Binder variants against the putative ribosomal N-acetyltransferase YdaF

The target was the putative ribosomal N-acetyltransferase YdaF from Roseobacteraceae.

Target sequence: MTQTVPVMTGPPPLTLTGPRVTLRAPVDADARARMALGYDPGILQAYGQDIAATAAFTPERSESWLAEQRGAGAWMITVDDVLIGTVRLHSPVEADRRAQIAIGLLDATQLGRGFGTEALRLVIDHAFDGLNLHRLSLRVLADNTRAIRCYARLGFVEEGRERQSARVPDGWQDDLIMGLLAADWDGGAA

Starting minibinder sequence: LPGYEGVELRRVVVRVKKGYVMIYLRYLYKGKEYLEAKRLTLKDGRDFLKYLLDNHKIEKFEIIIR

Predicted complex (target, then binder):
């Protein structure tokens, strides 16, 4: 084979590495890792979901989840090779050089340790530096104060509120829309 | 930050940012090519680059400021 591997400009196959987290492409073993995590009660309670109504992660559901992550171009968030969550850029609008960012931690024992923030920094750096995006945005439940504070510390600014845009176990909640411009990105140093 | 034992470094690009560095690596390990980007503090980045330069031959090396 005389062809060289092209320089990566997006997910996968580029691996993003911080001091503690590694963001890598999904692999087949991730389906089993996802099944082993199940629906962690601490994660479900943090997001307001009804634990009693949550079905177990079967092998079939785990494979479907993995296929969805691959289809979405998601990075697996790992610490010491242990899967703890996912992060992705989605809904790109190339003409506007913008995309949305979504992150989800799947392991409650890893909450509050700054891994989500570290993962976000890696993706934001890549989005602005590697993908030459102008803007990132996100949607977050209005009562998820921990996530909102994390995004604000990274420089995201609240730009709007979508009334009753999210169905939750006991009714409807608003989503906040937050945005970040490349010109305002300072590396997320606090 | 050791961990690159046995790799052949094809390209290292250092982008110096305000308060941190992004180090982009293209390398060969056991016949496979890998692409990686590392975000490091200025101190850890300097230490990592010294490690790479002390322990590897780098085919292409570039430092970009700003």
């Amino acid at each position: 084979m005389t062809q060289t591997v092209p320089v990566m400009t997006g997910p996968p196959p580029l691996t993003l590495t911080g001091p503690r987290v590694t963001l890598r492409a999904p692999v087949d073993a991730d389906a089993r890792a996802r099944m082993a995590l199940g629906y962690d009660p601490g994660i479900l309670q943090a997001y307001g979901q009804d634990i009693a109504a949550t079905a177990a992660f079967t092998p079939e559901r785990s494979e479907s989840w993995l296929a969805e992550q691959r289809g979405a171009g998601a990075w697996m968030i790992t610490v010491d090779d242990v899967l703890i969550g996912t992060v992705r850029l989605h809904s790109p609008v190339e003409a506007d050089r913008r995309a949305q960012i979504a992150i989800g931690l799947l392991d409650a024992t890893q909450l509050g340790r700054g891994f989500g923030t570290e993962a976000l920094r890696l993706v934001i750096d890549h989005a602005f530096d590697g993908l030459n995006l102008h803007r990132l945005s996100l949607r977050v439940l209005a009562d998820n104060t921990r996530a909102i504070r994390c995004y604000a510390r990274l420089g995201f600014v609240e730009e709007g509120r979508e009334r009753q845009s999210a169905r939750v176990p006991d009714g409807w909640q608003d989503d906040l829309i937050m945005g970040l411009l490349a010109a305002d990105w300072d590396g997320g140093a606090a | 930050l050791p961990g690159y034992e046995g790799v052949e470094l094809r390209r290292v690009v250092v982008r110096v940012k305000k308060g941190y560095v992004m180090i982009y690596l293209r390398y060969l390990y056991k016949g496979k090519e890998y692409l990686e980007a590392k975000r490091l503090t200025l101190k850890d980045g300097r230490d990592f680059l010294k490690y790479l330069l002390d322990n590897h031959k780098i085919e292409k090396f570039e430092i970009i400021i700003r």

All structures and binding outcomes described here were computed by a model, and none was measured.

The first mutant carried Y20D, in the binder's second strand, where the tyrosine had hydrogen-bonded to target D125 and rested against both D125 and G187. The swap was predicted to impair binding, and the starting design remained the current lead. The model could not place this mutant reliably. Aspartate probably gave up the ring's packing while bringing a negative charge toward an acidic target residue.

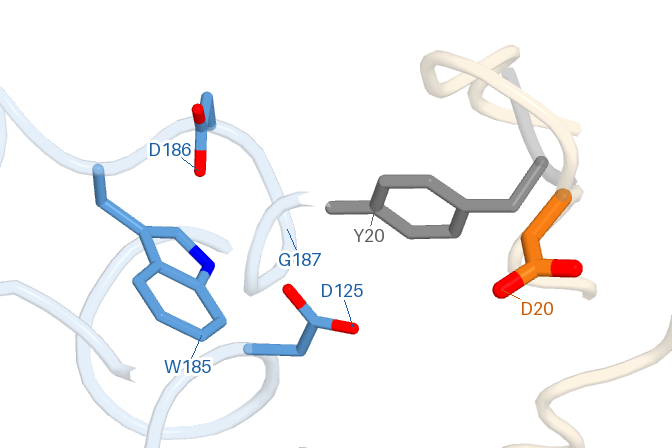
Y20D near target D125 and G187, with the old side chain in gray, the new one in orange and target residues in blue. These views use one predicted model apiece and draw its polar contacts as dashes; some don't hold up in repeat predictions, and the text doesn't count them.

The next mutant combined R11E and M22V. Binder R11, in the first strand, had no persistent contact with the target, while M22, in the second, lay against target D125. The pair came out far ahead in the prediction and became the current lead. E11 likewise made no lasting contact, and V22 only grazed D125. Valine may have suited the strand better or relieved crowding, but neither swap was tested alone, so neither could be credited.

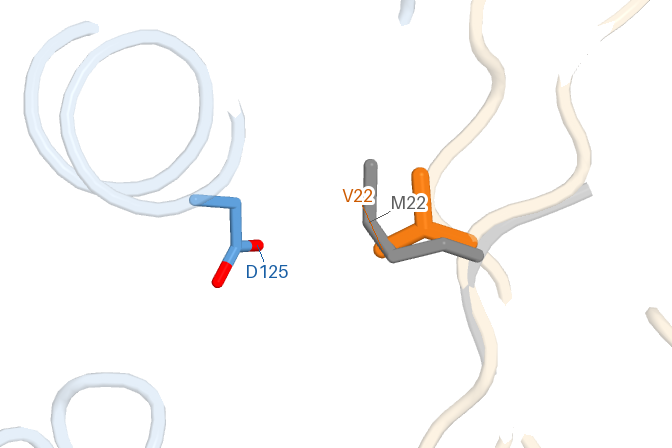
M22V beside target D125.

L35P altered a third-strand leucine that leaned on target L14 and shared a backbone hydrogen bond with target T15. It was predicted to be damaging. Proline kept both interactions, and binder Y24 gained contact with L14, so the contacts did not explain the result. The rigid ring may have strained the strand that paired with the target.

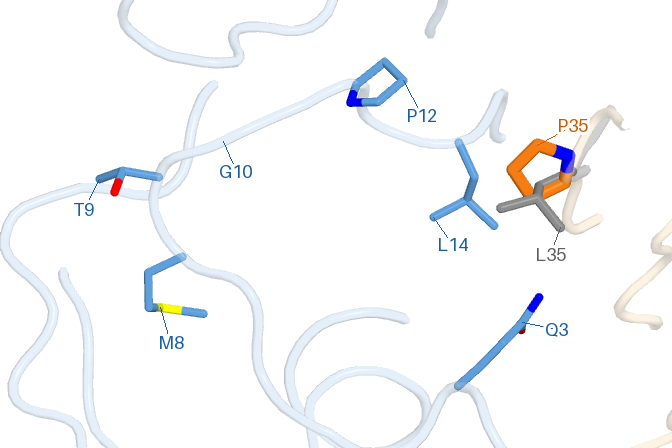
L35P with target M8, P12 and L14.

E11Q and H56Y together changed a first-strand position and a loop position of the binder, neither in steady contact with the target. Predicted binding was essentially unchanged, and the current lead was kept. The new residues also stayed out of the interface, which probably accounted for their neutrality.

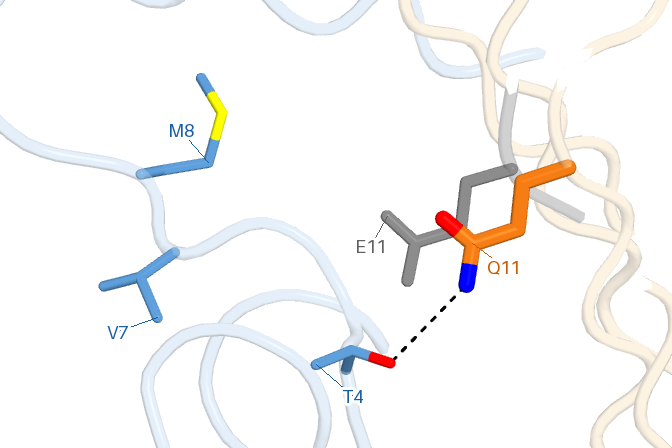
E11Q with target T4, V7 and M8.

Another double mutant, L25I with E33V, replaced residues in the binder's second and third strands that had no consistent target partner. It came out level with the current lead in the prediction and was not adopted. Neither new side chain engaged the target. A hydrogen bond appeared between binder Y24 and target H126, without evident benefit.

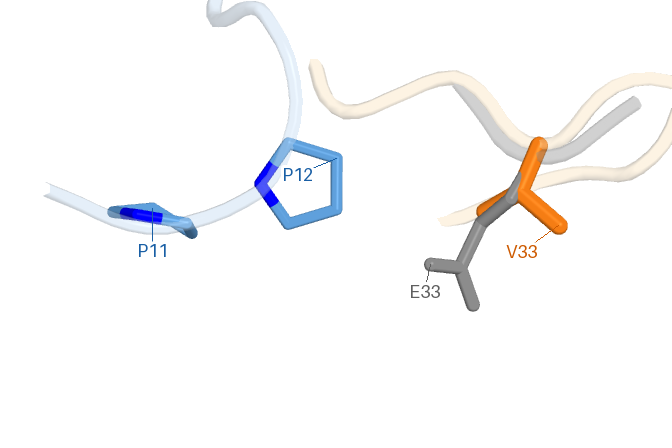
E33V with target P11 and P12.

R39K changed a third-strand arginine with several target partners. R39 paired with the backbone of T17, formed a salt bridge with D125, hydrogen-bonded to the backbone of G187 and lay against L122 and the like-charged R121. The swap was predicted to impair binding severely, and no reliable bound arrangement emerged. Positive charge alone was apparently insufficient, perhaps because lysine lacks the reach and the branched hydrogen-bonding head needed to engage D125 and G187 together.

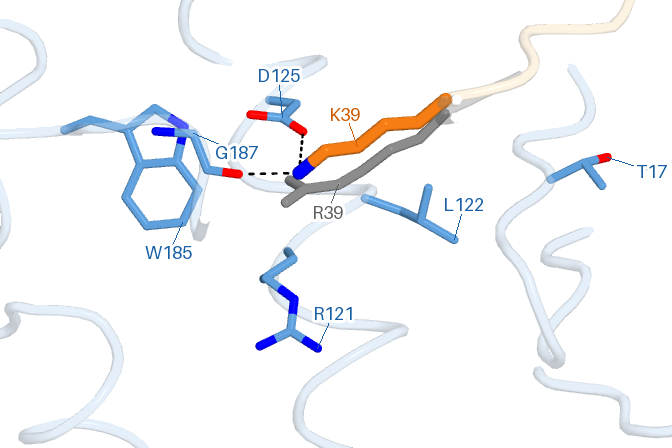
R39K among target T17, R121, L122, D125 and G187.

The neighboring binder residue, which only brushed target T17, was changed by K38D. This mutant came out behind in the prediction. Aspartate touched T17 just as lightly, leaving no explanation in the contacts. Its low preference for strands, or the charge reversal, might have unsettled this segment.

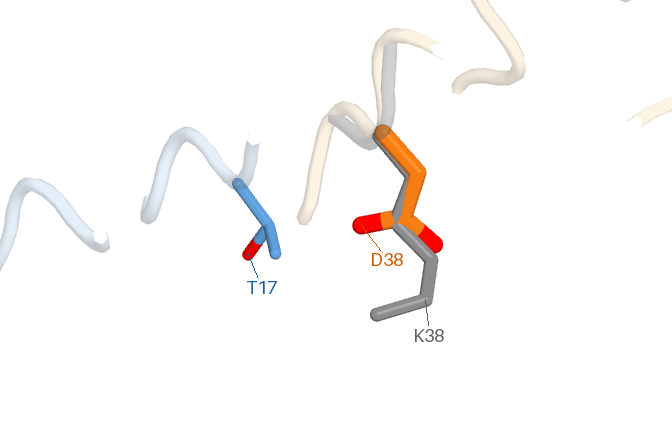
K38D beside target T17.

E33P put proline earlier in the binder's third strand, where glutamate had made no stable target contact. The swap was predicted to be tolerated, with no gain over the current lead. P33 did not engage the target either. Unlike position 35, this site lay outside the stretch paired with the target, which may be why it accepted proline.

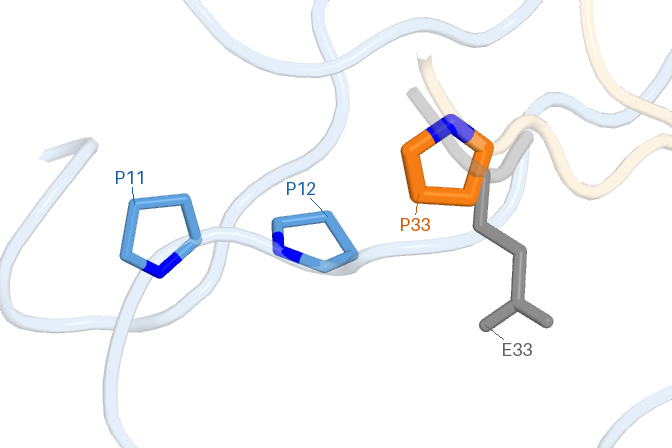
E33P with target P11 and P12.

E36P replaced a binder glutamate that, in the current lead, made only glancing contact with target L14 and T15. It was predicted to be highly damaging, and the model found no dependable placement for the binder. Position 36 sat between binder L35 and A37, both hydrogen-bonded to the target backbone. Proline, which lacks an amide hydrogen and restricts the main chain, probably distorted this strand in the midst of the pairing.

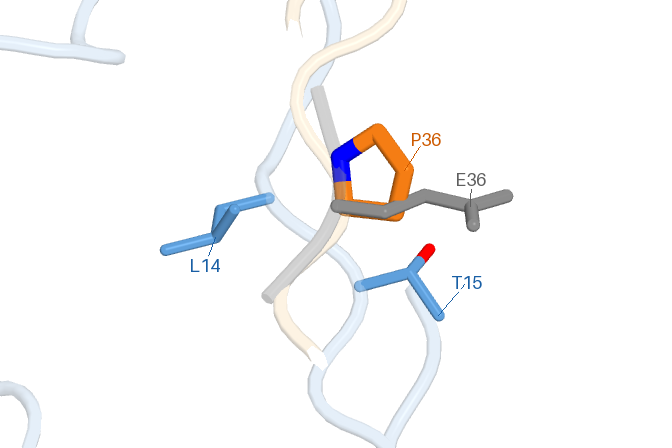
E36P laid onto the earlier design's pose, with target L14 and T15.

E33Q removed the charge from binder E33, which had no regular partner on the target. The prediction showed no appreciable change, and the swap was not retained. Glutamine also formed no steady contact, consistent with the indifference of this position to valine and proline.

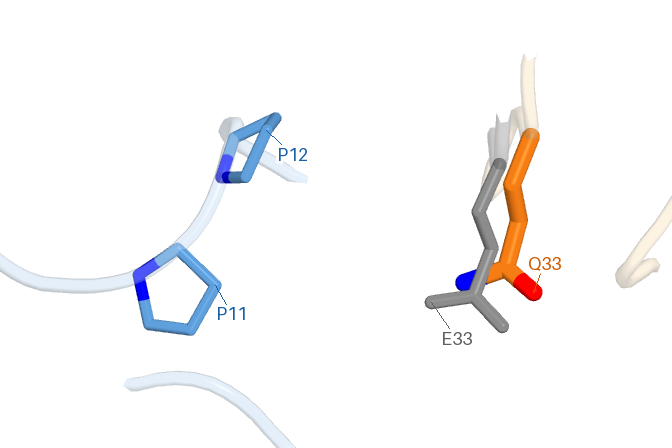
E33Q with target P11 and P12.

E11D was then paired with Y20M. Binder E11 lay outside the interface, whereas Y20 contacted target D125 and G187 and hydrogen-bonded to the former. The mutant came out far behind in the prediction and could not be positioned with confidence. Loss of the tyrosine's ring and hydroxyl seemed the likelier cause, given Y20D, although a contribution from E11D could not be excluded.

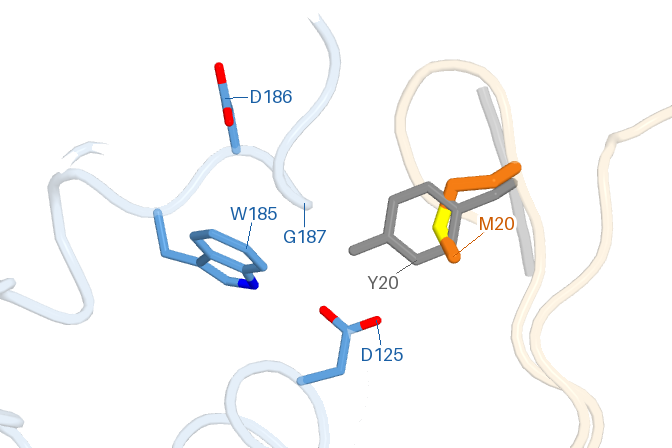
Y20M near target D125, W185 and G187.

R26I replaced a second-strand binder arginine that had no sustained target contact. It was predicted to be neutral, so the current lead stood. Isoleucine did not join the interface. The hydrogen bond from binder Y24 to target H126 appeared again, suggesting that this bond alone conferred little advantage.

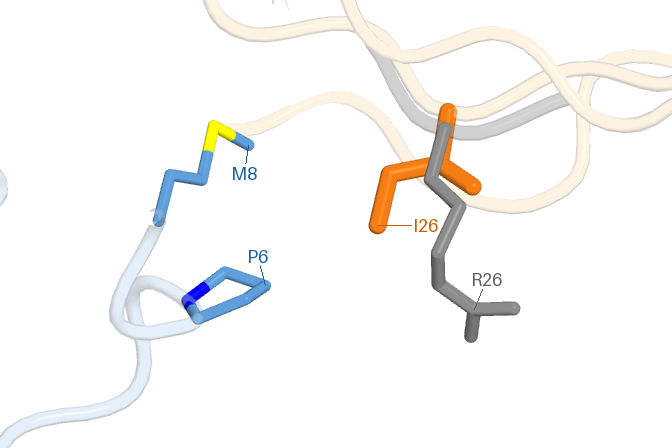
R26I with target P6 and M8.

R15N and R39Y were introduced together. Binder R15, in the first strand, had rested on target D129, and R39 had engaged target T17, R121, L122, D125 and G187. The combination was predicted to impair binding greatly. N15 scarcely reached D129. Y39 kept the backbone bond to T17, contacted L122 and hydrogen-bonded to D125, but lacked the salt bridge and the bond to G187. The binder shifted: its K17 gained a salt bridge with D125, while its Y20 and L35 lost their packing against target D125 and L14, respectively. Losing R39 plausibly contributed, though the two swaps were not separated.

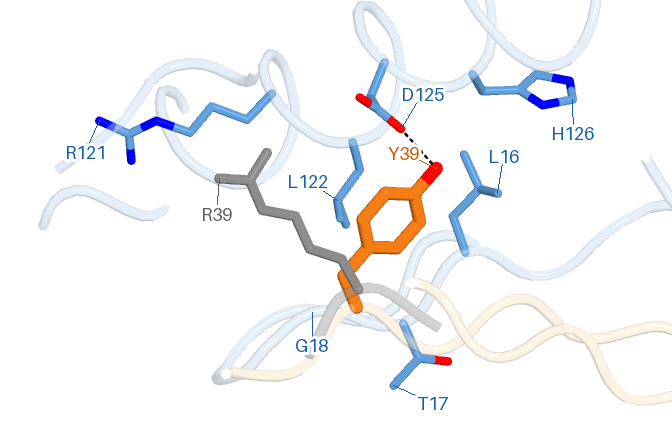
R39Y among target T17, L122, D125 and H126.

R15F placed an aromatic ring where the binder's arginine had lain against target D129. This swap was predicted to improve binding, and the mutant became the current lead. F15 preserved the contact with D129, binder V22 settled more fully against target D125, and binder Y24 hydrogen-bonded to target H126. Position 15 apparently needed no positive charge despite its acidic neighbor, and the less flexible ring may have helped seat the sheet against the target helix.

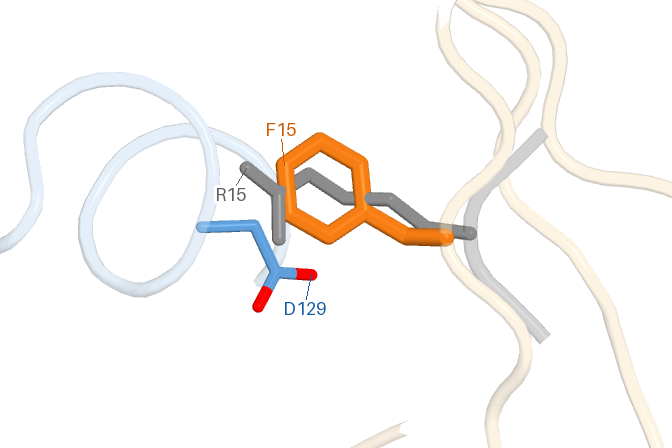
R15F beside target D129.

On this background, R39M replaced the binder arginine that linked target D125 and G187. The mutant fell behind in the prediction. Methionine retained the backbone bond to target T17 and lay against R121, L122 and D125, but lost the salt bridge and the bond to G187. Binder K17 formed its own salt bridge with D125, yet this and the remaining packing seemingly could not replace arginine's polar interactions.

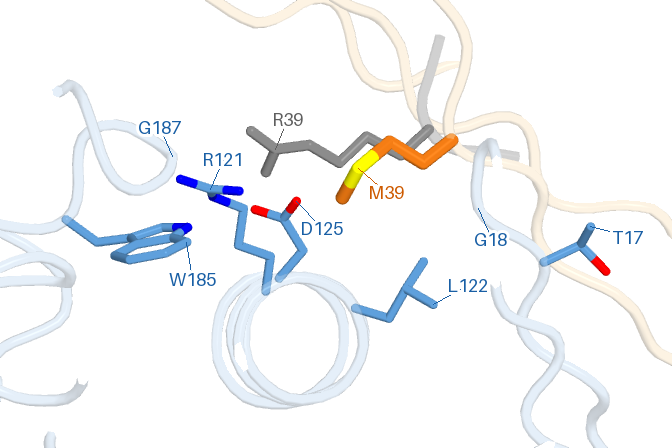
R39M among target T17, R121, L122, D125 and G187.

L35Y enlarged the binder side chain that sat against target L14, at a position backbone-bonded to target T15. The change was predicted to be tolerated but not advantageous, and it was not carried forward. Tyrosine kept both interactions and also reached target M8. The site thus appeared to have room for a larger strand-compatible residue, with little to gain from the extra contact.

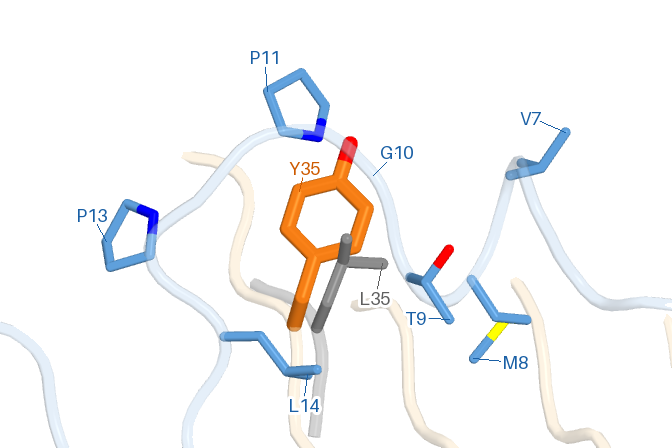
L35Y with target M8, P13 and L14.

R39T put a short, branched side chain in place of the binder arginine that extended past target R121 and L122 to D125 and G187. It was predicted to be damaging. Threonine retained only the backbone bond to target T17 and contact with L122. The binder shifted, and its K17 again formed a salt bridge with D125. Threonine was presumably too short to reach arginine's polar partners.

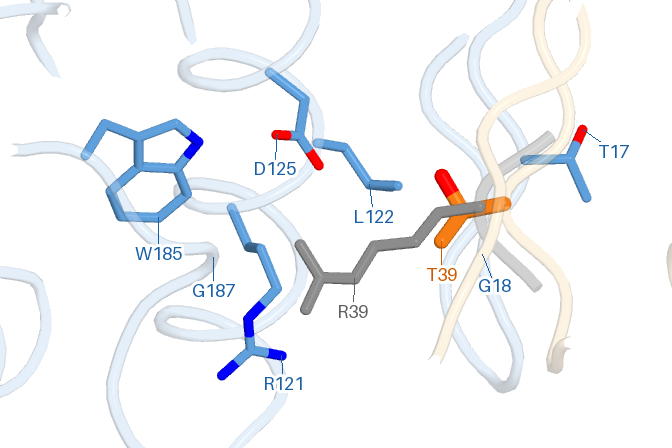
R39T among target T17, L122, D125 and G187.

The best design overall carried R11E, R15F and M22V. It came out far ahead of the starting design in the prediction, with a confidently modelled interface.

Final sequence: LPGYEGVELREVVVFVKKGYVVIYLRYLYKGKEYLEAKRLTLKDGRDFLKYLLDNHKIEKFEIIIR

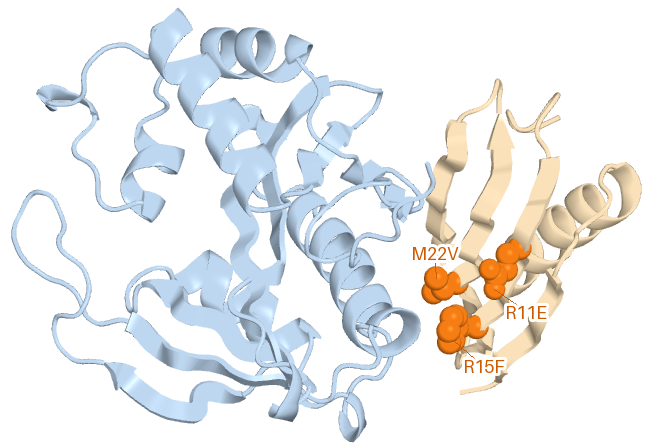
The final complex, with the target in pale blue, the binder in pale orange and side chains that differ from the start as orange spheres.

Overall, the predictions favored a binder that paired a strand with target T15 and T17 through the backbone of L35, A37 and R39. Binder position 35 accepted leucine or tyrosine against target L14. At position 39, arginine was preferred to every alternative tried, probably because it engaged both target D125 and G187, and tyrosine was preferred at position 20 beside the same residues. Along the target helix, the favored design set an aromatic F15 against D129 and a compact V22 against D125, although valine was introduced only together with R11E. Binder Y24 hydrogen-bonded to target H126, and binder K17 and R66 formed salt bridges with target D129, but these three positions were never varied.

Binder positions 11, 25, 26, 33 and 56 made no steady target contact and tolerated some substitution. The predictions argued against proline within the paired stretch at 35 or 36, aspartate at 38, and the tested replacements of Y20 and R39, including even the charge-preserving R39K.